Scientist: The target is a glutaredoxin domain-containing protein, or possibly one domain of it: MSEAMVLEHAEASGTDFLIYTGNFCGYCRALKNLLDRNELSYTEYNFDEHDGMRMAVVQVTGHRTVPVVFDLREEQPMFIGGFDETNRYLKKRS

The starting binder is this nanobody: EVQLVESGGGLVQPGRSLTLSCAASGFISSISVMGWYRQAPGKQRELVAAIAGRFTLYADSVKGRFTISRDNAKNSIYLQMNSLRPEDTALYYCAAARKSTGAWDYWGQGTQVTVSS

Predicted starting complex, target first:
Amino acid sequence: MSEAMVLEHAEASGTDFLIYTGNFCGYCRALKNLLDRNELSYTEYNFDEHDGMRMAVVQVTGHRTVPVVFDLREEQPMFIGGFDETNRYLKKRS
Amino acid sequence: EVQLVESGGGLVQPGRSLTLSCAASGFISSISVMGWYRQAPGKQRELVAAIAGRFTLYADSVKGRFTISRDNAKNSIYLQMNSLRPEDTALYYCAAARKSTGAWDYWGQGTQVTVSS
């Protein structure tokens, strides 16, 4: 099930954020730069390197584009959105 | 292989509490995620709660009322169900997922919870 995979990824990450990306993704690069500037660590899974992972993450989030961003700093993985949502999220909380 | 055995179901009045238990045995070192699903008559099976290490996940309908926990020494998970409602009536299944499969590989036989006056 899709929930099991995302929860396993969150547990294995050990970082502040869990992100899902793809090849040739400008917003994915921008997201990594944003997290780096905020000194937030992240773990990346690239959809183009893992069969079926995109569909599973879309089932969990309803979000069909990359990047897909989760904040792992609390007890439950919190789906934030893509780059724009994460940028706004971090401004509001920093 | 892995076996999952649920217990703790029963008939309770609305507003009361119940604790479900699920004991895992067999090759449990391969398990990364455990959780609870429920299925009411005529409805699809739905996630109730899941746990993997320090992370938990809850269905919106149970947040604030149900708590999942794990006792690694007993290889067990629990579901504390408070403020029970008639719509919580269902067959509750324990489930477990192996590392890196992305799927619920093991299921228990289920334990019935009935909430009725």

Where do they meet?

Colleague: At the target's N-terminus, from Met1 along a helix spanning Glu3 to Glu11, and at a loop carrying Leu72, Glu74, Glu75, Gln76 and Pro77. The binder's CDR1 rests on the helix, CDR2 bridges helix and loop, and CDR3 reaches target Met1, Ala4 and Glu8. The structures are computed, and every effect comes from a model's rating of the predicted interface, not from measurement. Each round is compared with the reference, the best design so far.

Scientist: What does Ala52Gly + Phe55Tyr in CDR2 do, together with Ser100Asp in CDR3?

Colleague: It is predicted to be damaging. Tyr55 adds hydrogen bonds to target Glu11 and the Leu72 backbone, but Gly52 gives up packing on target Leu7, and Asp100 loses serine's backbone bond to target Glu8. Binder Thr56 also loses its backbone pairing with target Glu75.

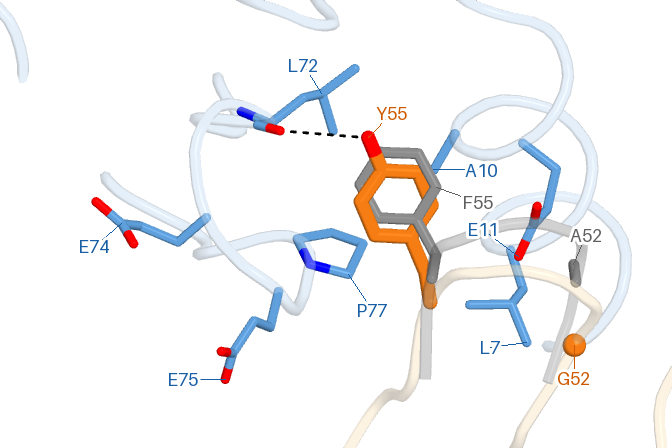
Phe55Tyr and Ala52Gly near target Leu7, Glu11 and Leu72, with old side chains gray, new ones orange and target residues blue. Dashes in these pictures mark polar contacts in a single prediction; the text counts only contacts that most of the models share.

Scientist: And Arg54Tyr + Phe55Tyr + Lys99Val, in the same loops?

Colleague: That is predicted to be tolerated, with no real change, so the start remains the reference. Tyr54 drops arginine's bond to the target Leu72 backbone and lies against Glu74 and Glu75, while Tyr55 picks up a bond to that backbone. Position 99 only grazes target Glu8 either way. Gains and losses may cancel.

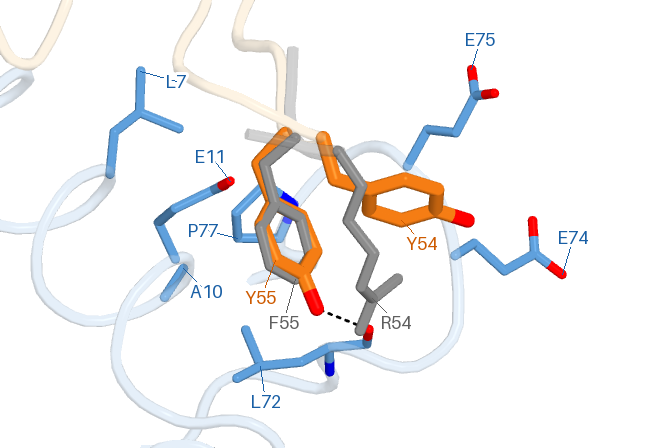
Phe55Tyr and Arg54Tyr with target Glu11, Leu72, Glu74 and Glu75.

Scientist: What about Ser32Thr + Ala50Ser + Gly102Asp, one in each CDR?

Colleague: The variant is predicted to bind far more weakly. In the reference, Ser32 rests on target Glu8, Ala50 is near target Leu7, and Gly102 skims the target's N-terminus. The variant cannot be placed reliably, so no new contacts explain the loss.

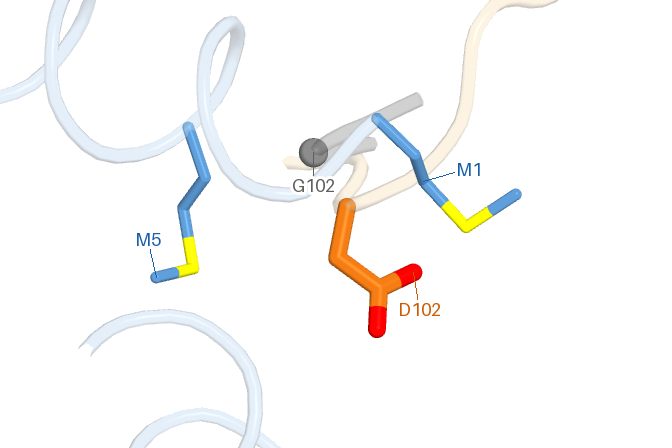
Gly102Asp with target Met1 and Met5.

Scientist: How does Ser32Asp + Gly53Tyr + Trp104Leu fare?

Colleague: It is predicted to be severely damaging, and its position on the target is uncertain. CDR3's Trp104 normally covers target Met1 and Ala4, which a smaller leucine may do poorly. An acid near target Glu8, or a bulky CDR2 ring near target Glu11, could also contribute.

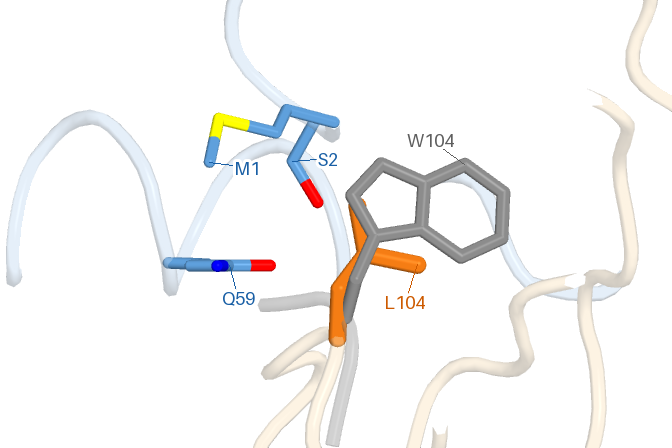
Trp104Leu with target Met1, Ser2 and Gln59, the old binder laid onto the new pose.

Scientist: Suppose the ring stays aromatic, in Arg54Glu + Trp104Phe?

Colleague: Much weaker binding is predicted, again without a dependable structure. The arginine that bonds to the target Leu72 backbone becomes an acid facing an acidic site, and the ring over target Met1 shrinks. Either could be responsible.

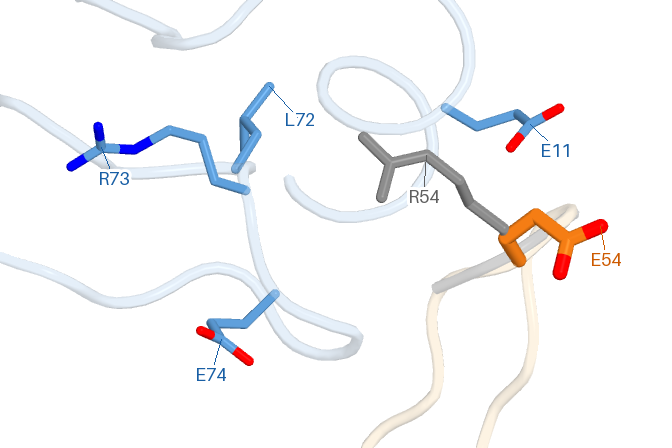
Arg54Glu with target Glu11, Leu72, Arg73 and Glu74.

Scientist: And Ala52Asp + Trp104Phe?

Colleague: This too is predicted to be highly damaging, with no trustworthy placement. Ala52 sits against target Leu7, a hydrophobic neighbour that probably suits a charge badly. Trp104Phe is shared with the previous round, but never appears alone.

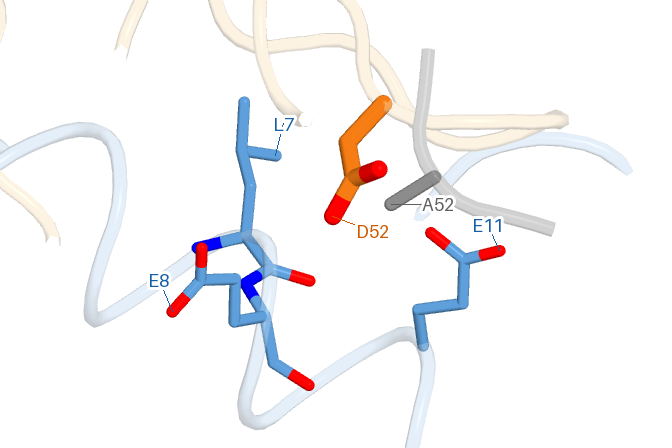
Ala52Asp with target Leu7, Glu8 and Glu11.

Scientist: What comes of Tyr58Phe + Ala97Ser, in CDR2 and CDR3?

Colleague: The pair is predicted to be advantageous, and both enter the reference. Position 58 sheds a hydroxyl and 97 gains one, yet they still only brush target Gln76 and Ala4, respectively. Binder Ser32 gains a hydrogen bond to target Glu8, so the benefit may be indirect.

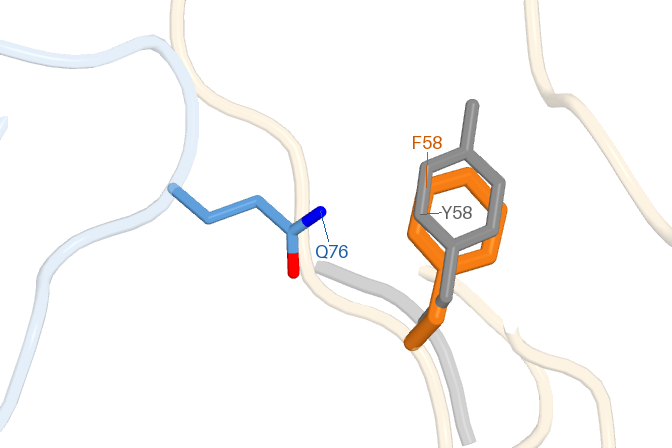
Tyr58Phe beside target Gln76.

Scientist: From there, what does Ala52Gly + Gly53Asp + Phe55Tyr do in CDR2?

Colleague: This design is predicted to bind more tightly and becomes the reference. The backbones of Asp53 and Tyr55 bond to target Glu11, despite Asp53's like charge, and Tyr55 bonds to the target Leu72 backbone, presumably through its hydroxyl. Positions 52 and 55 ease off target Leu7, while binder Ser97 and Gly102 replace Ser32 in bonding to target Glu8. The first round also includes Ala52Gly + Phe55Tyr, so the accompanying residues appear to matter.

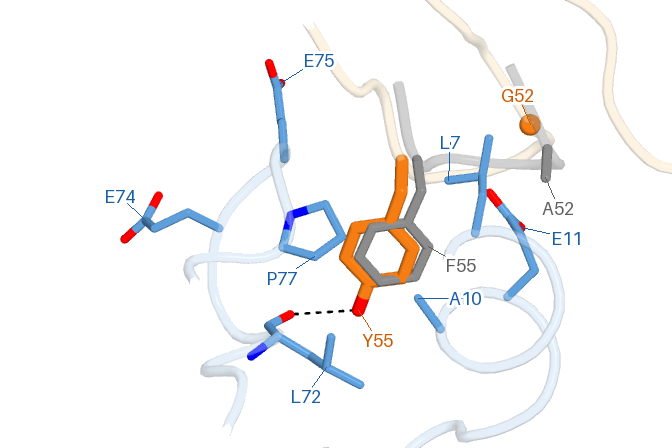
Phe55Tyr and Ala52Gly with target Leu7, Glu11, Leu72 and Pro77.

Scientist: How about Ser32Tyr + Phe58Tyr + Trp104Thr?

Colleague: It is predicted to be strongly damaging. Tyr32 extends its packing from target Glu8 to Glu11, but Thr104 lets go of target Met1 and Ala4, and Tyr58 leaves target Gln76. Binder framework residue Tyr37 also loses its bonds to target Met1 and Glu3, suggesting a looser hold on the N-terminus.

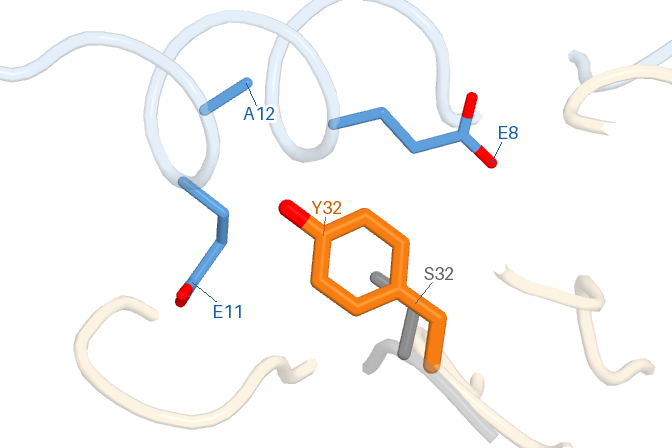
Ser32Tyr with target Glu8, Glu11 and Ala12.

Scientist: What happens with Arg54Tyr + Tyr55Val?

Colleague: Binding is predicted to be far weaker. Both positions keep their backbone bonds to target Glu11, but Val55 loses the contacts with target Leu72 and Glu75. Valine has no hydroxyl and is probably too short to span helix and loop. Arg54Tyr appears in an earlier tolerated combination, which points toward valine without isolating it.

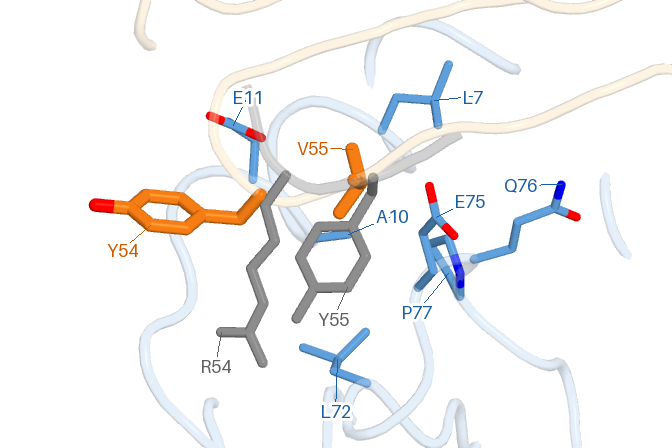
Tyr55Val and Arg54Tyr with target Glu11, Leu72, Glu75 and Pro77.

Scientist: And Ile28Thr + Ser32Asp + Phe58Tyr, across CDR1 and CDR2?

Colleague: That variant is predicted to bind more weakly. Position 28 has no lasting contact either way, and Tyr58 still lies on target Gln76. Asp32 replaces serine's packing with a negative charge beside target Glu8, a plausible source of repulsion. Binder Tyr37 and Trp104 also lose contacts with target Met1.

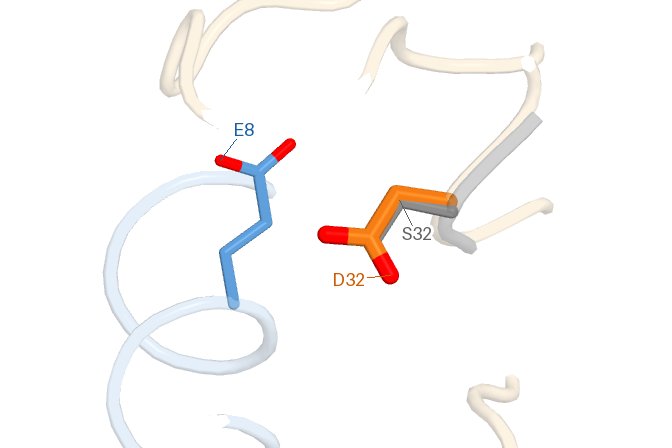
Ser32Asp beside target Glu8.

Scientist: What does Thr101Ser + Ala103Ile do in CDR3?

Colleague: It is predicted to be advantageous, and both substitutions carry forward. Before and after, 101 only grazes target Glu8 and 103 target Ala4. Binder Ser32 regains its bond to Glu8, while Tyr37 loses its bond to the target Met1 backbone. These contacts don't clearly explain the gain.

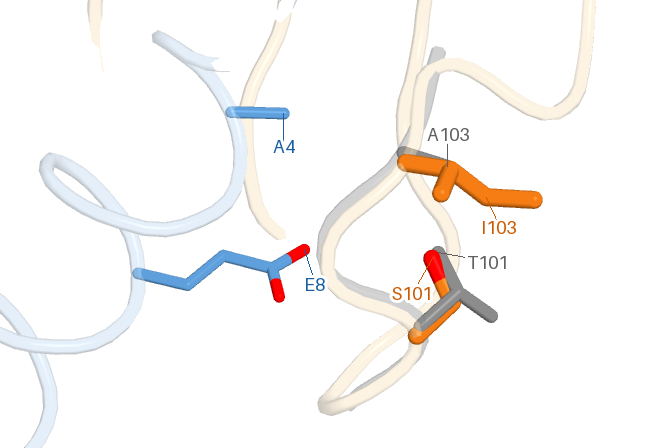
Thr101Ser and Ala103Ile with target Ala4 and Glu8.

Scientist: In that same loop, what about Ser97Ala + Ser100Asp?

Colleague: Weaker binding is predicted. Alanine lacks Ser97's hydroxyl, and the hydrogen bond to target Glu8 disappears. Asp100 makes a backbone bond to Glu8 where serine hardly touches it, but brings a like charge close. Both the missing hydroxyl and repulsion could contribute.

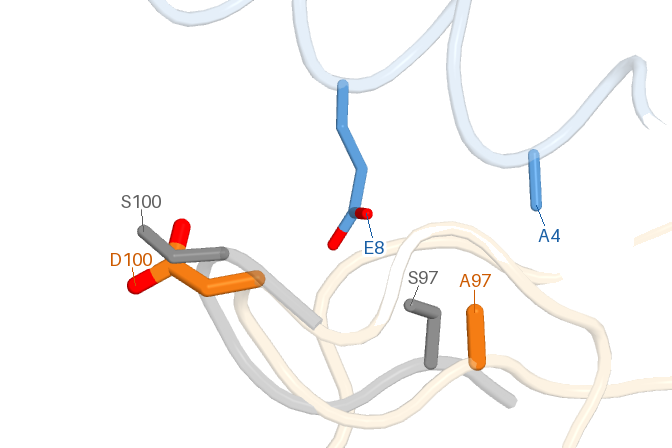
Ser97Ala and Ser100Asp with target Ala4 and Glu8.

Scientist: How do the positive charges of Asp53Arg + Tyr55Lys fare?

Colleague: They are predicted to be very damaging. Arg53 removes the like charge beside target Glu11 and keeps the backbone bond. Lys55 bonds to the backbones of target Leu72 and Glu74, but loses tyrosine's packing on Leu72. Complementary charge may be a poor replacement for the ring's fit, though Arg53 could share the blame.

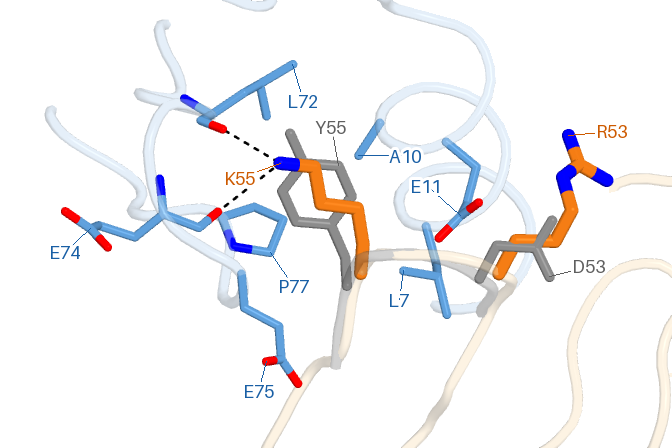
Tyr55Lys and Asp53Arg with target Glu11, Leu72 and Glu74.

Scientist: And restoring starting residues with Gly52Ala + Phe58Tyr?

Colleague: That design is predicted to bind much more weakly. Ala52 presses on target Leu7 and Glu11, which glycine scarcely reaches, and Tyr58 stays on target Gln76. However, binder Leu57 leaves target Pro77, and Ser97 loses its bond to target Glu8. The added methyl or hydroxyl may shift how the binder sits.

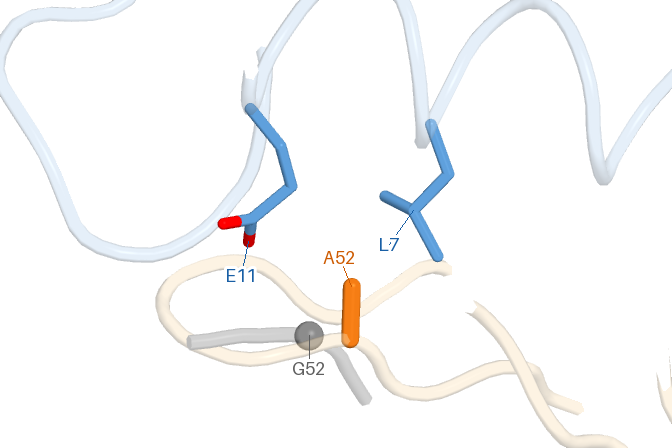
Gly52Ala with target Leu7 and Glu11.

Scientist: What is the result of Arg54Glu + Tyr55Arg?

Colleague: The pair is predicted to be severely damaging. The backbone bonds to target Glu11 survive, and Arg55 adds bonds to the target Ala10 and Glu74 backbones, but no longer packs against Leu72. Binder Thr56 and Ser97 lose their bonds to target Glu75 and Glu8. The new bonds apparently cannot offset these losses or the added acid.

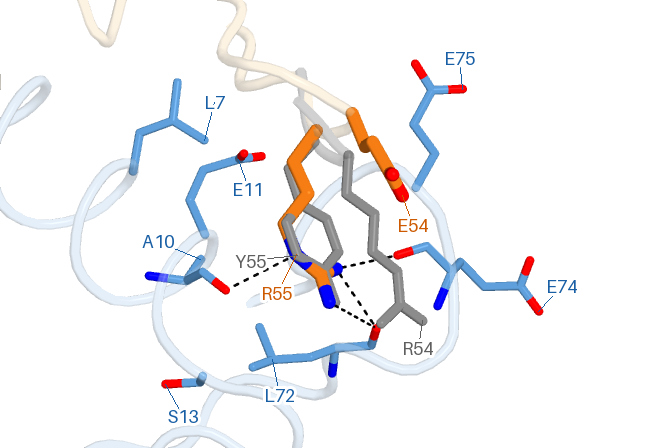
Tyr55Arg and Arg54Glu with target Ala10, Glu11, Leu72 and Glu74.

Scientist: How does Phe58Met + Gly102His do?

Colleague: Far weaker binding is predicted. Met58 retains little of the ring's contact with target Gln76. His102 keeps glycine's backbone bond to target Glu8 and adds contacts with Ser2, Met5 and Glu8. The contacts explain so large a drop poorly, although CDR3 may need glycine's flexibility.

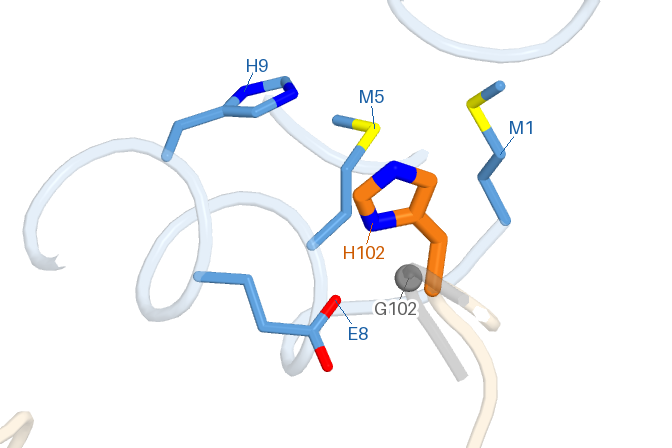
Gly102His with target Met1, Met5, Glu8 and His9.

Scientist: And Arg54His + Thr56Leu in CDR2?

Colleague: It is predicted to be highly damaging, and no reliable arrangement emerges. In the reference, these positions use their backbones to bond to target Glu11 and Glu75, respectively. New side chains might disturb that loop shape, but this is conjecture.

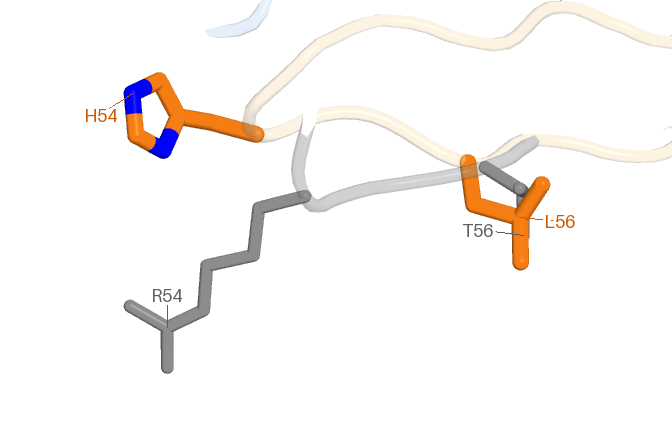
Arg54His and Thr56Leu, with the old binder laid onto the new pose and no target residue close enough to draw.

Scientist: Which design is best overall?

Colleague: The one carrying Ala52Gly + Gly53Asp + Phe55Tyr + Tyr58Phe + Ala97Ser + Thr101Ser + Ala103Ile. It is predicted to bind far more tightly than the start, with a confidently modelled interface. Its sequence is: EVQLVESGGGLVQPGRSLTLSCAASGFISSISVMGWYRQAPGKQRELVAAIGDRYTLFADSVKGRFTISRDNAKNSIYLQMNSLRPEDTALYYCAASRKSSGIWDYWGQGTQVTVSS

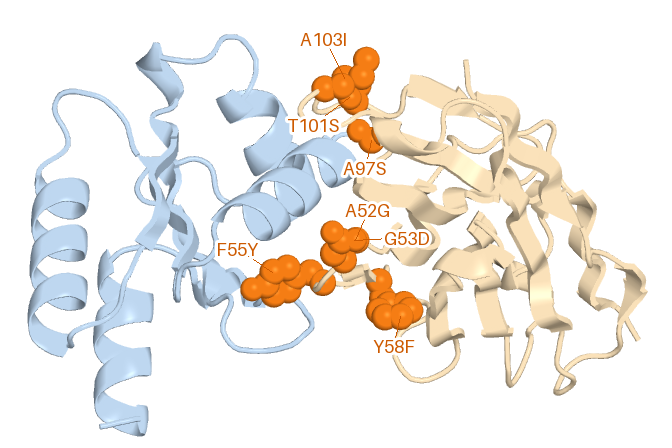
The whole final complex, with the target pale blue, the binder pale orange and side chains that differ from the start as orange spheres.

Scientist: So what does this target want from a binder?

Colleague: The substitutions come in groups, so individual preferences are inferences. In CDR2, the predictions favor tyrosine at 55, packing between the target's helix and loop and bonding to its Leu72 backbone. The binder backbone at 53 to 55 holds target Glu11, and Thr56 pairs with target Glu75. Alongside them, the predictions favor tiny Gly52, hydrophobic Leu57 on target Leu7 and Pro77, and Phe58 on target Gln76.

Around target Glu8, they favor small, neutral hydrogen-bond donors: Ser32, Ser97 and the Gly102 backbone. Over target Met1 and Ala4 they favor the large ring of Trp104, with framework Tyr37, Arg45, Leu47 and Trp107 gathered around target Met1 and Glu3.

They disfavor combinations that shrink Trp104, replace Tyr55 with valine or a basic residue, enlarge Gly102, or put acids at binder positions 32, 52, 54 or 100. Charge alone is a poor guide, since the best design keeps Asp53 beside target Glu11. The predictions favor preserving aromatic packing and backbone fit over simply adding contacts.